# Nanobody substitutions against a polymerase nucleotidyl transferase domain

The target is a polymerase nucleotidyl transferase domain-containing protein from Alphaproteobacteria.

Target sequence: MTRDEVVAALRLHAELFTRFGVKGASLFGSVVRDEAKPMSDVDLMVEFLPGQPGGLFRYVELKHALEGVLGRPVDLITKNNIKPRLKERILAECLPVFGDEVCEA

Starting nanobody binder, numbered sequentially along the chain: EVQLQESGGGLVQAGGSLRLSCAASGSIADYYIGGWYRQAPGKQREVVAVIDDGGTTEYVDSVKGRFTISRDNAKNTVYLQMNSLKPEDTAVYYCNVIIDYGGGSSEWGKGTLVTVSS

Predicted starting complex, target first:
């Protein structure tokens, strides 16, 4: 999938983000750079509303649902869990696809 | 890429115990969430237990008090201790991990069959 195809698929299924309490979501990595290979993972960063997604099970369910939407593996990362040394790189190649801006430092 | 190998399944009588192991290969240093899942014949794969990098655990209600998930980061291994097994626990058990950015995702493996006889 191209960057534009991934963005279109995620926007078409935006209710998935709302259902799991996602405040904002952004792509990053090789899909944003249009360097993704046919079987590359889709890198997605999310920020949740306070108290969401309501447990670890809902987090893994969101990941698997996103994989169903895209037909591709999804590397799902929360903004608050990004290792500090990687954060600057991720935010530099960040492309918003849902909700509030999560690409800010 | 992360490669996972599940082991420890087998045939056990109801009330018995098994310990499942999930060994991660490759160069993963950290994973965010490790999980055990199961798929009974004719059903969708369901999450059974998860553990995060801080040691927080969650279990599906049907296994609470009987199953314990744990992780050994030095061995890159996730365990599922299954006690007081019931026939309804019969399934193929899969492990999966969720990794930080740059570490990739694990693929689903073949799993390990657990059969609980009455």
């Amino acid at each position: 999938m191209t960057r534009d195809e991934v963005v279109a698929a995620l926007r078409l299924h935006a209710e998935l983000f709302t259902r799991f309490g996602v405040k904002g979501a952004s792509l990053f990595g090789s899909v944003v750079r249009d360097e993704a290979k046919p079987m590359s993972d889709v890198d997605l960063m999310v920020e949740f509303l306070p108290g969401q997604p309501g447990g670890l099970f809902r987090y893994v369910e969101l990941k698997h649902a996103l994989e169903g939407v895209l037909g591709r593996p999804v590397d799902l990362i929360t903004k608050n869990n990004i290792k500090p040394r990687l954060k600057e790189r991720i935010l530099a190649e960040c492309l918003p696809v849902f909700g509030d801006e999560v690409c800010e430092a | 890429e992360v490669q996972l190998q599940e082991s420890g399944g087998g045939l056990v009588q109801a009330g018995g115990s098994l310990r499942l192991s999930c060994a991660a290969s490759g160069s993963i240093a950290d994973y965010y969430i490790g999980g055990w899942y199961r798929q009974a014949p004719g059903k969708q794969r369901e999450v059974v237990a998860v553990i995060d990098d801080g040691g927080t655990t969650e279990y599906v209600d049907s296994v609470k008090g009987r199953f314990t998930i744990s992780r050994d980061n030095a061995k890159n291994t996730v365990y599922l201790q299954m006690n007081s097994l019931k026939p309804e626990d019969t399934a193929v058990y899969y492990c999966n991990v969720i990794i930080d950015y740059g570490g990739g995702s694990s693929e689903w493996g073949k799993g390990t069959l657990v059969t609980v006889s009455s």

All structures and binding outcomes here are computed predictions, and none is a measurement.

## D52->R + I98->L

D52->R + I98->L is predicted to make the nanobody bind worse than the starting design, which remains the baseline. Originally, the binder's D52 in CDR2 rests against target L56, and its I98 in CDR3 against target Y59, V60 and K63. The mutant has no reliable modelled pose. Either the charge reversal or the shifted branch point of the leucine could be responsible.

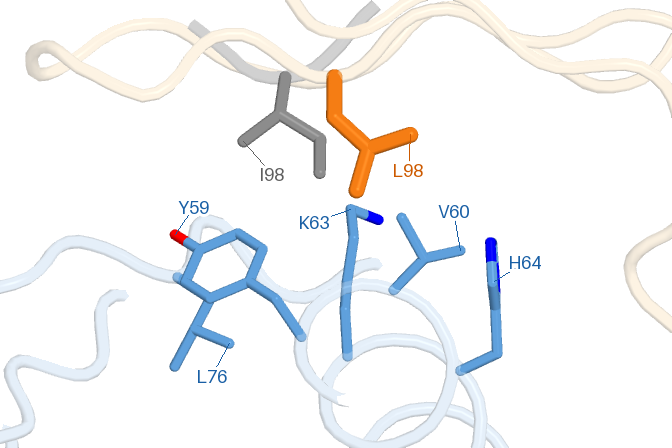
I98->L near target Y59, V60 and K63, with the old side chain in gray, the new one in orange and target residues in blue. Dashes in these pictures mark polar contacts in a single prediction; only those that persist from model to model count as bonds in the text.

## V50->A

V50->A on the binder sends predicted binding up, and this mutant becomes the baseline. The CDR2 valine touches target L56, F57 and V60, a hydrophobic patch on a helix. Alanine keeps L56 and F57 but gives up V60, and the binder's W108 loses target H64. Fewer contacts can accompany a better outcome, perhaps because a small side chain lets the surfaces settle together more comfortably.

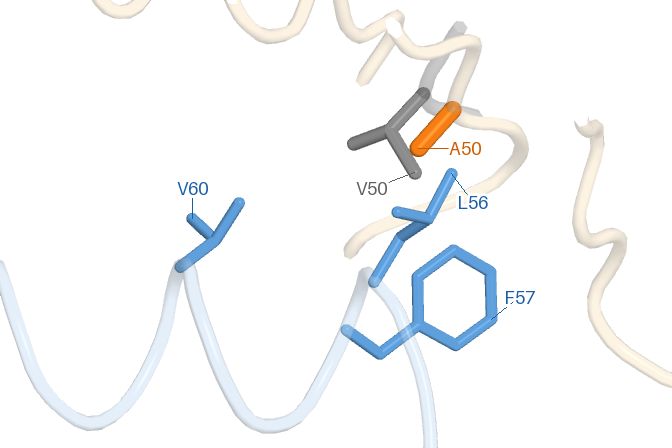
V50->A beside target L56, F57 and V60.

## S106->H

The S106->H mutant keeps about the same predicted affinity and is not carried forward. The binder's CDR3 serine has no lasting contact, whereas histidine hydrogen-bonds to target D41, K63 and D75 and lies against P73. New polar contacts must displace water, which may cancel what they gain.

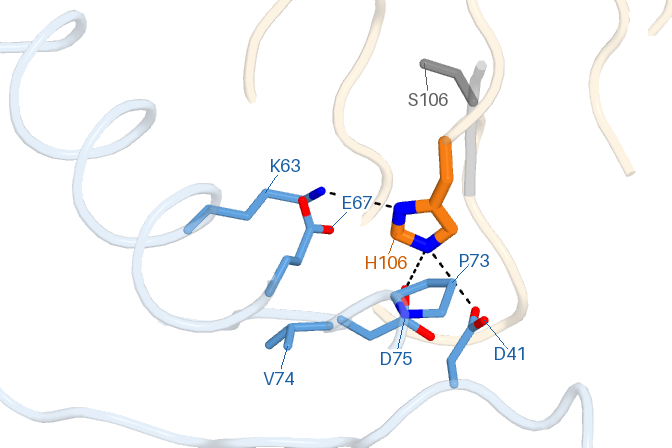
S106->H among target D41, K63, P73 and D75.

## E58->R + Y101->D

E58->R + Y101->D is expected to make binding far worse, so the baseline stands. In CDR2, the binder's E58 hydrogen-bonds to the backbone of target L56 and F57 and leans on F57. In CDR3, its Y101 nestles among target F28, I77, L86, R89 and I90. The mutant cannot be placed on the target with confidence. Both substitutions change the chemistry drastically, and this mutant alone cannot apportion the loss.

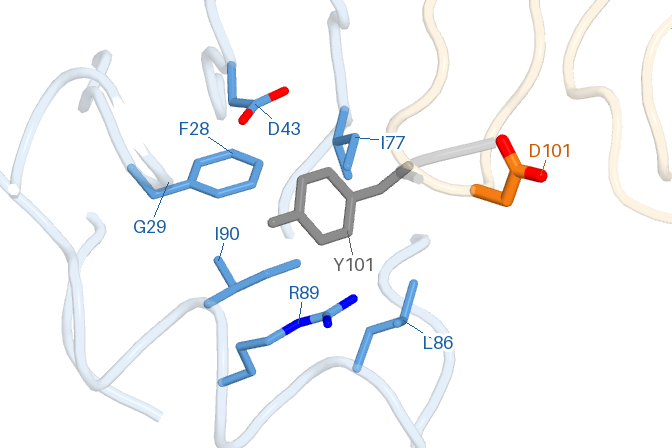
Y101->D near target F28, I77, L86, R89 and I90, with the mutant laid onto the earlier design's pose.

## E58->M

With E58->M on the binder, predicted binding falls far below the baseline, and glutamate stays. Again no dependable pose emerges. Target L56 and F57 sit at the start of a helix, where backbone NH groups typically lack partners and a carboxylate can cap them. Methionine has a similar reach but no carboxylate, so the missing cap is a likely cause.

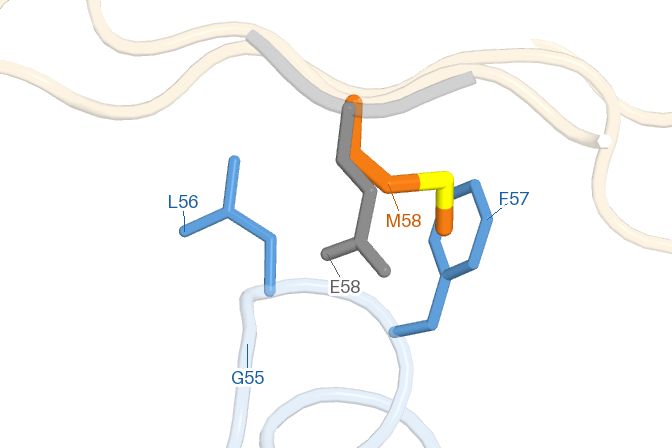
E58->M near target G55, L56 and F57, with the mutant laid onto the earlier design's pose.

## Y59->F + I98->G

The Y59->F + I98->G mutant loses predicted affinity and is set aside. The binder's CDR2 position 59 only grazes target F57, with either ring. Glycine at 98 gives up the isoleucine's packing on target Y59, V60 and K63, merely brushing K63. New framework contacts, from binder Y37 to target V60 and H64 and from W108 to H64, do not compensate. The lost isoleucine is the more plausible cause, though it is not isolated here.

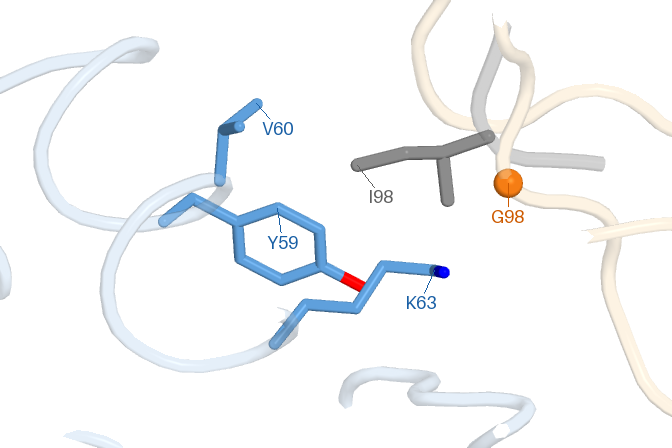
I98->G opposite target Y59, V60 and K63.

## T56->L

T56->L is predicted to leave binding about where it is, and the baseline keeps threonine. Both side chains at this CDR2 position of the binder only skim the target's L56. Extra hydrophobic surface probably earns little when it is not buried.

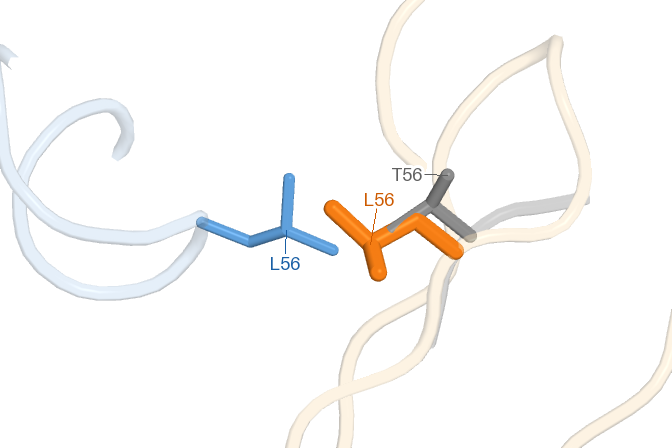
Binder T56->L next to target L56.

## D100->N + Y101->D

D100->N + Y101->D on the binder raises predicted binding, and both are carried into a new baseline. The CDR3 contacts rearrange. Binder D100 lies against target K83, whereas N100 rests on I77 and hydrogen-bonds to the backbone of T78, in a strand. Position 101 leaves the largely hydrophobic site around target F28, I77 and L86, and its aspartate takes over the contact with K83. Binder Y37 also gains target V60.

In effect, the negative charge moves along by one residue and stays near the lysine. The pair shares the credit, but the result suggests that E58->R drove the loss in the earlier mutant containing Y101->D.

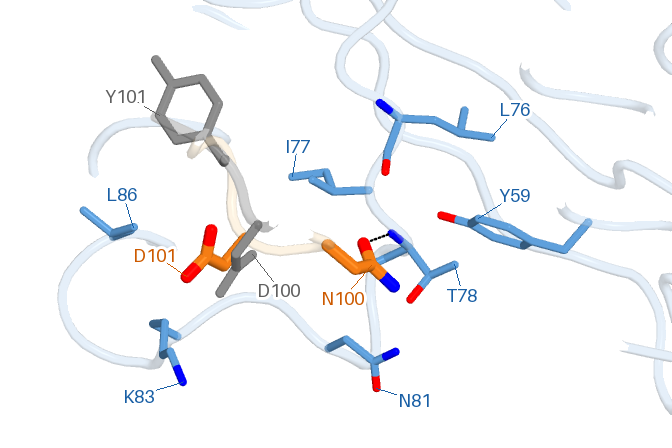
D100->N + Y101->D near target I77, T78, N81 and K83.

## I98->R

The I98->R mutant loses a great deal of predicted affinity, so isoleucine stays. The binder's I98 sits against target Y59 and K63. Arginine loses Y59 and brings its positive charge close to that of K63. It hydrogen-bonds to the backbone of target V74, and the backbone of binder D101 and G102 bonds to target R89 and D75, but D101 leaves K83. Repulsion and a displaced loop may both contribute. Since the leucine and glycine mutants also fare worse, isoleucine's shape may matter too.

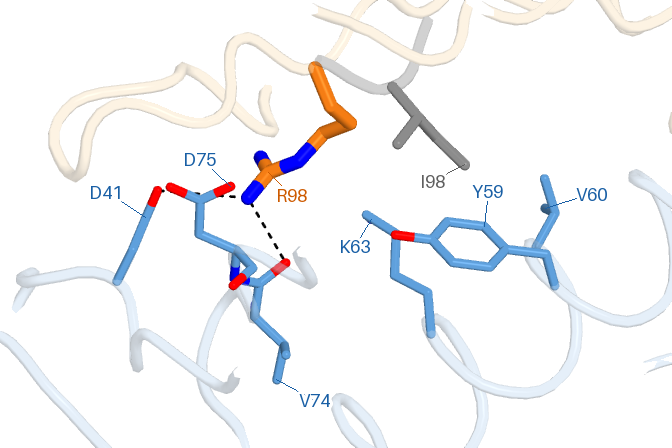
I98->R near target Y59, K63 and V74.

## E58->A

E58->A is predicted to make the nanobody bind far worse, and it is discarded. The binder's glutamate both bonds to the backbone of target L56 and F57 and presses against those residues. Alanine leaves no trustworthy pose. So small a side chain is unlikely to clash, which points to the loss of glutamate's own interactions.

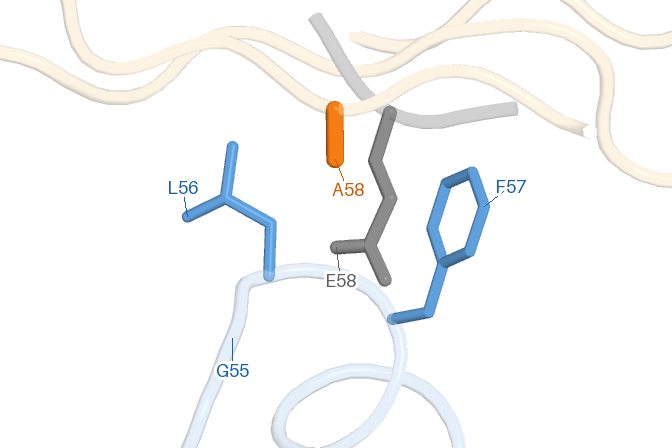
E58->A near target G55, L56 and F57.

## A50->V

A50->V on the binder brings predicted binding down, and the baseline keeps alanine. Both residues contact target L56 and F57, and the mutant even adds a hydrogen bond from binder Y37 to target H64. The contacts do not explain the drop, but it agrees with V50->A and suggests that space here is tight.

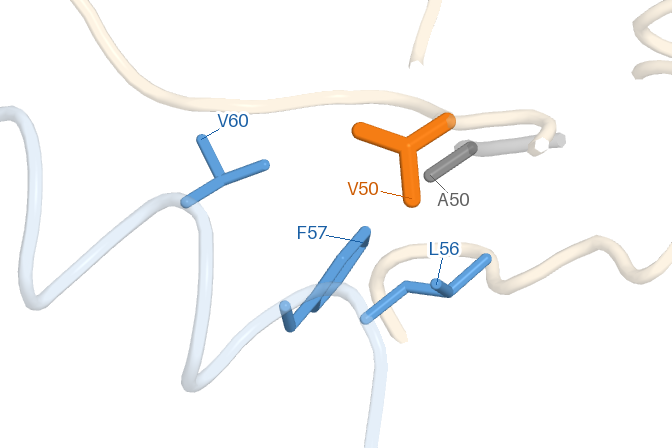
A50->V beside target L56, F57 and V60.

## E58->I

The E58->I mutant suffers a large loss of predicted affinity and is dropped. Its pose is too uncertain to read contacts from. Isoleucine might pack against target L56 and F57, but it cannot bond to their backbone as the binder's glutamate does. Arginine, methionine and alanine also lack a suitable acceptor, so the capping explanation fits them all.

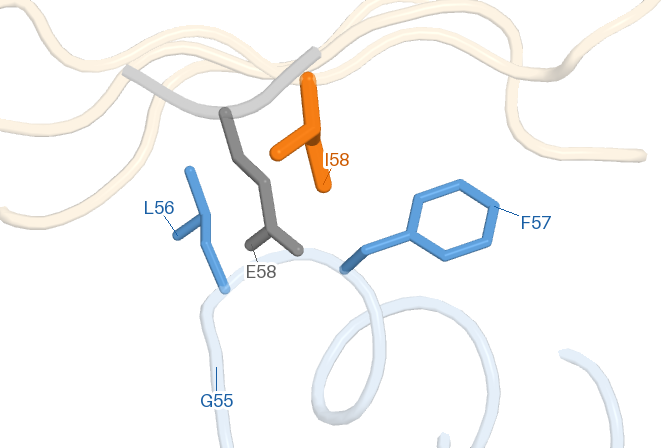
E58->I near target G55, L56 and F57.

## N100->D

N100->D is expected to weaken binding, so asparagine is retained. The binder's N100 rests on target I77 and bonds to the T78 backbone, while aspartate only brushes N81. Binder D101 gains a salt bridge to target R85, and binder Y37 trades packing on V60 for a hydrogen bond to H64. This reversal isolates the value of asparagine when D101 is present. A neutral amide probably sits against the strand more easily than another carboxylate.

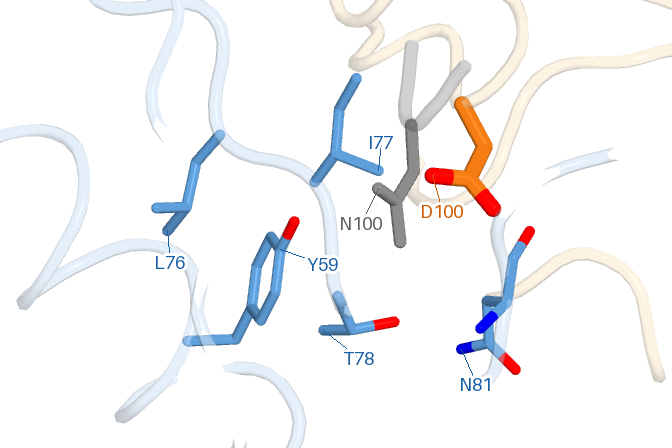
N100->D near target I77, T78 and N81.

## I33->Y

With I33->Y on the binder, predicted binding is down, and the baseline is unchanged. The CDR1 isoleucine fits against target L56, Y59 and V60, whereas tyrosine keeps only V60. Binder Y37 also loses target V60 and H64, and a salt bridge from binder D30 to target K83 does not make up the difference. The larger ring may prop the nanobody away from the helix.

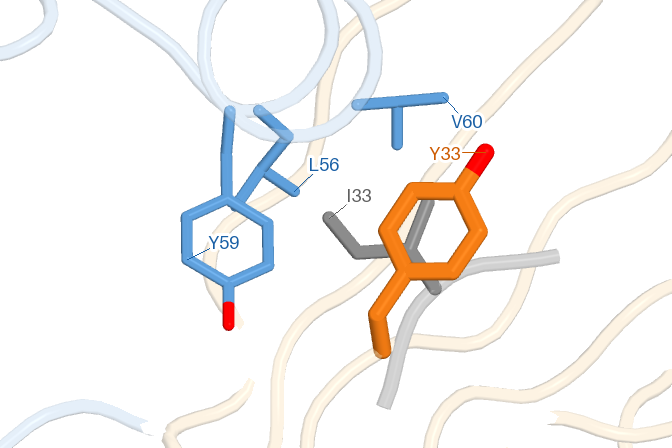
I33->Y against target L56, Y59 and V60.

## I99->R

The I99->R mutant gains a great deal of predicted affinity and becomes the baseline. The binder's CDR3 isoleucine makes only glancing contact with target D75 and L76. Arginine sits near the like charge of target K83, and binder I98 loses target Y59, so these contacts do not explain the gain.

One possibility is an effect on the loop's shape. In this design, binder N100 and D101 form backbone-to-backbone hydrogen bonds with target T78 and K83, respectively, and arginine may favor that arrangement.

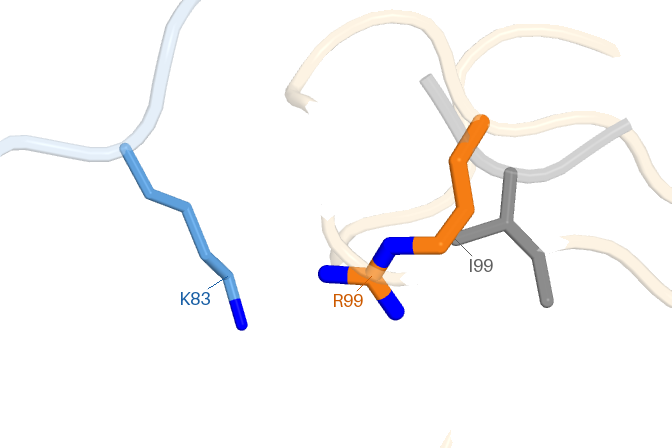
I99->R near target K83.

## D101->Y

D101->Y is predicted to make binding far worse, so aspartate stays. The binder's D101 lies against target N81 and K83 and pairs its backbone with that of K83. Tyrosine instead goes back to target F28 and L86 and hydrogen-bonds to R89. Binder I98 gains target V60, but R99 moves away from K83, and N100 loses both N81 and its backbone bond to T78. Reaching the hydrophobic site seems to pull CDR3 out of a better arrangement.

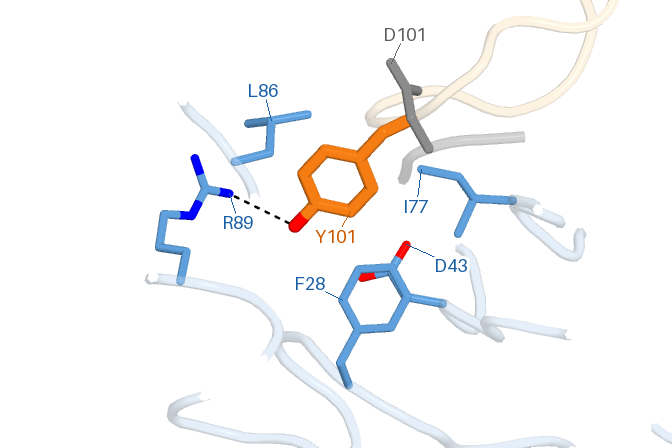
D101->Y near target F28, L86 and R89, with the old binder laid onto the new pose.

## G102->W

G102->W on the binder sends predicted binding far down, and glycine is kept. This CDR3 glycine lightly touches target D75, I77 and L86. Tryptophan spreads across target F28, G29, D43, R89 and I90 and hydrogen-bonds to D43. Meanwhile, the backbone bonds from binder N100 and D101 to target T78 and K83 disappear, and R99 leaves K83. As with tyrosine at 101, aromatic packing appears to come at the expense of backbone pairing.

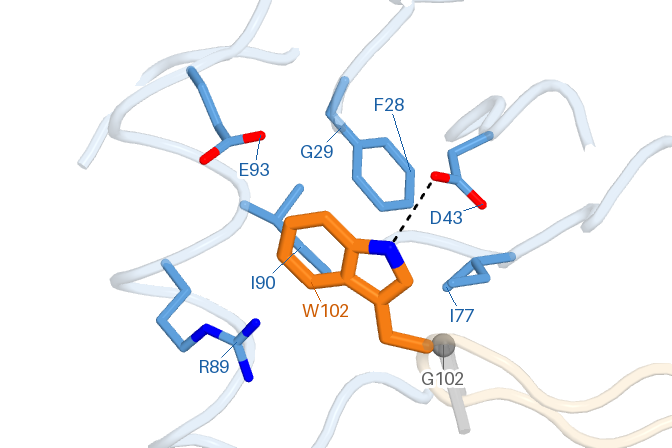
G102->W among target F28, G29, D43, R89 and I90.

## Y59->R

The Y59->R mutant holds roughly the same predicted affinity and is not adopted. Tyrosine and arginine at the binder's position 59 both just graze target F57. Tolerance of so different a side chain suggests a peripheral position, and supports blaming I98->G for the loss with Y59->F + I98->G.

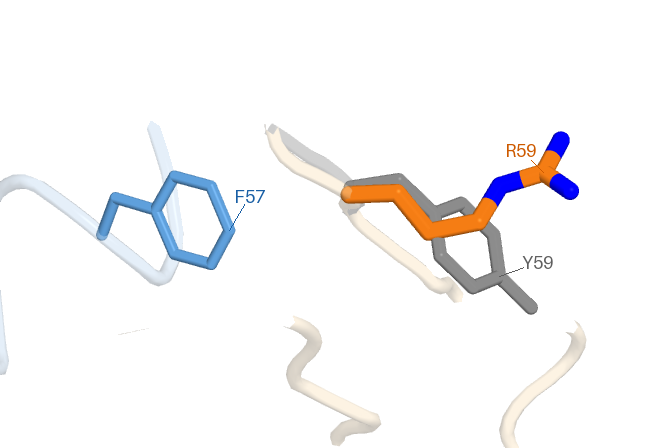
Binder Y59->R near target F57.

## R99->P

R99->P is predicted to make the nanobody bind far worse, and the baseline keeps arginine. Proline removes the positive charge near target K83 and makes no stable contact itself. Binder I98 regains target Y59, but N100 and D101 lose their backbone bonds to target T78 and K83. Proline restricts backbone geometry, so this result, like the poorer showing of isoleucine, fits the idea that position 99 acts through the loop's shape.

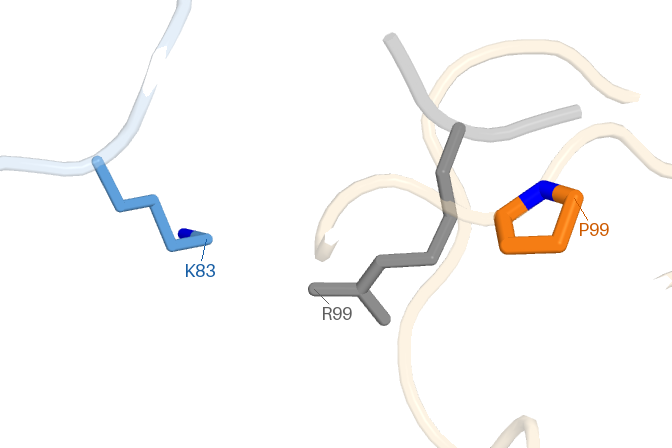
R99->P near target K83.

## The best design

The best design carries V50->A + I99->R + D100->N + Y101->D. It is predicted to bind far better than the starting nanobody, and its interface is modelled with confidence.

Final sequence: EVQLQESGGGLVQAGGSLRLSCAASGSIADYYIGGWYRQAPGKQREVVAAIDDGGTTEYVDSVKGRFTISRDNAKNTVYLQMNSLKPEDTAVYYCNVIRNDGGGSSEWGKGTLVTVSS

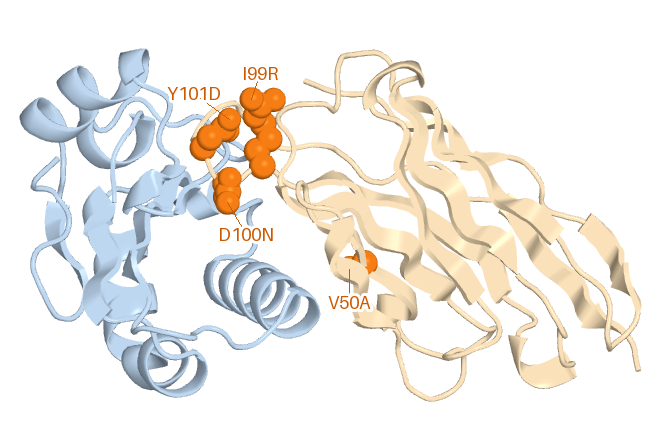
The whole final complex, with the target in pale blue, the binder in pale orange and the side chains that differ from the start as orange spheres.

## What this target wants from a binder

At the target helix bearing L56, F57, Y59 and V60, the predictions favor a cap and a close hydrophobic fit. The binder's E58 bonds to the backbone at the start of the helix, and every replacement tried loses a reliable pose. Alanine suits binder position 50 better than valine, and isoleucine suits 33 better than tyrosine. Isoleucine is also preferred at 98, beside target K63. Binder Y32, Y37, V47, D52, V60 and W108 complete the contacts with this helix.

Along the target's T78, N81 and K83, the predictions favor a CDR3 that can pair backbone with backbone. That means a neutral amide at binder position 100, aspartate at 101, glycine at 102, and arginine at 99, although the reason for the arginine is uncertain.

The predictions disfavor arginine at binder position 98, proline at 99, and large aromatics at 101 or 102 that reach toward target F28 and disrupt the backbone pairing. The substitutions tried at binder positions 56, 59 and 106 offer no clear predicted gain, even where they add contacts.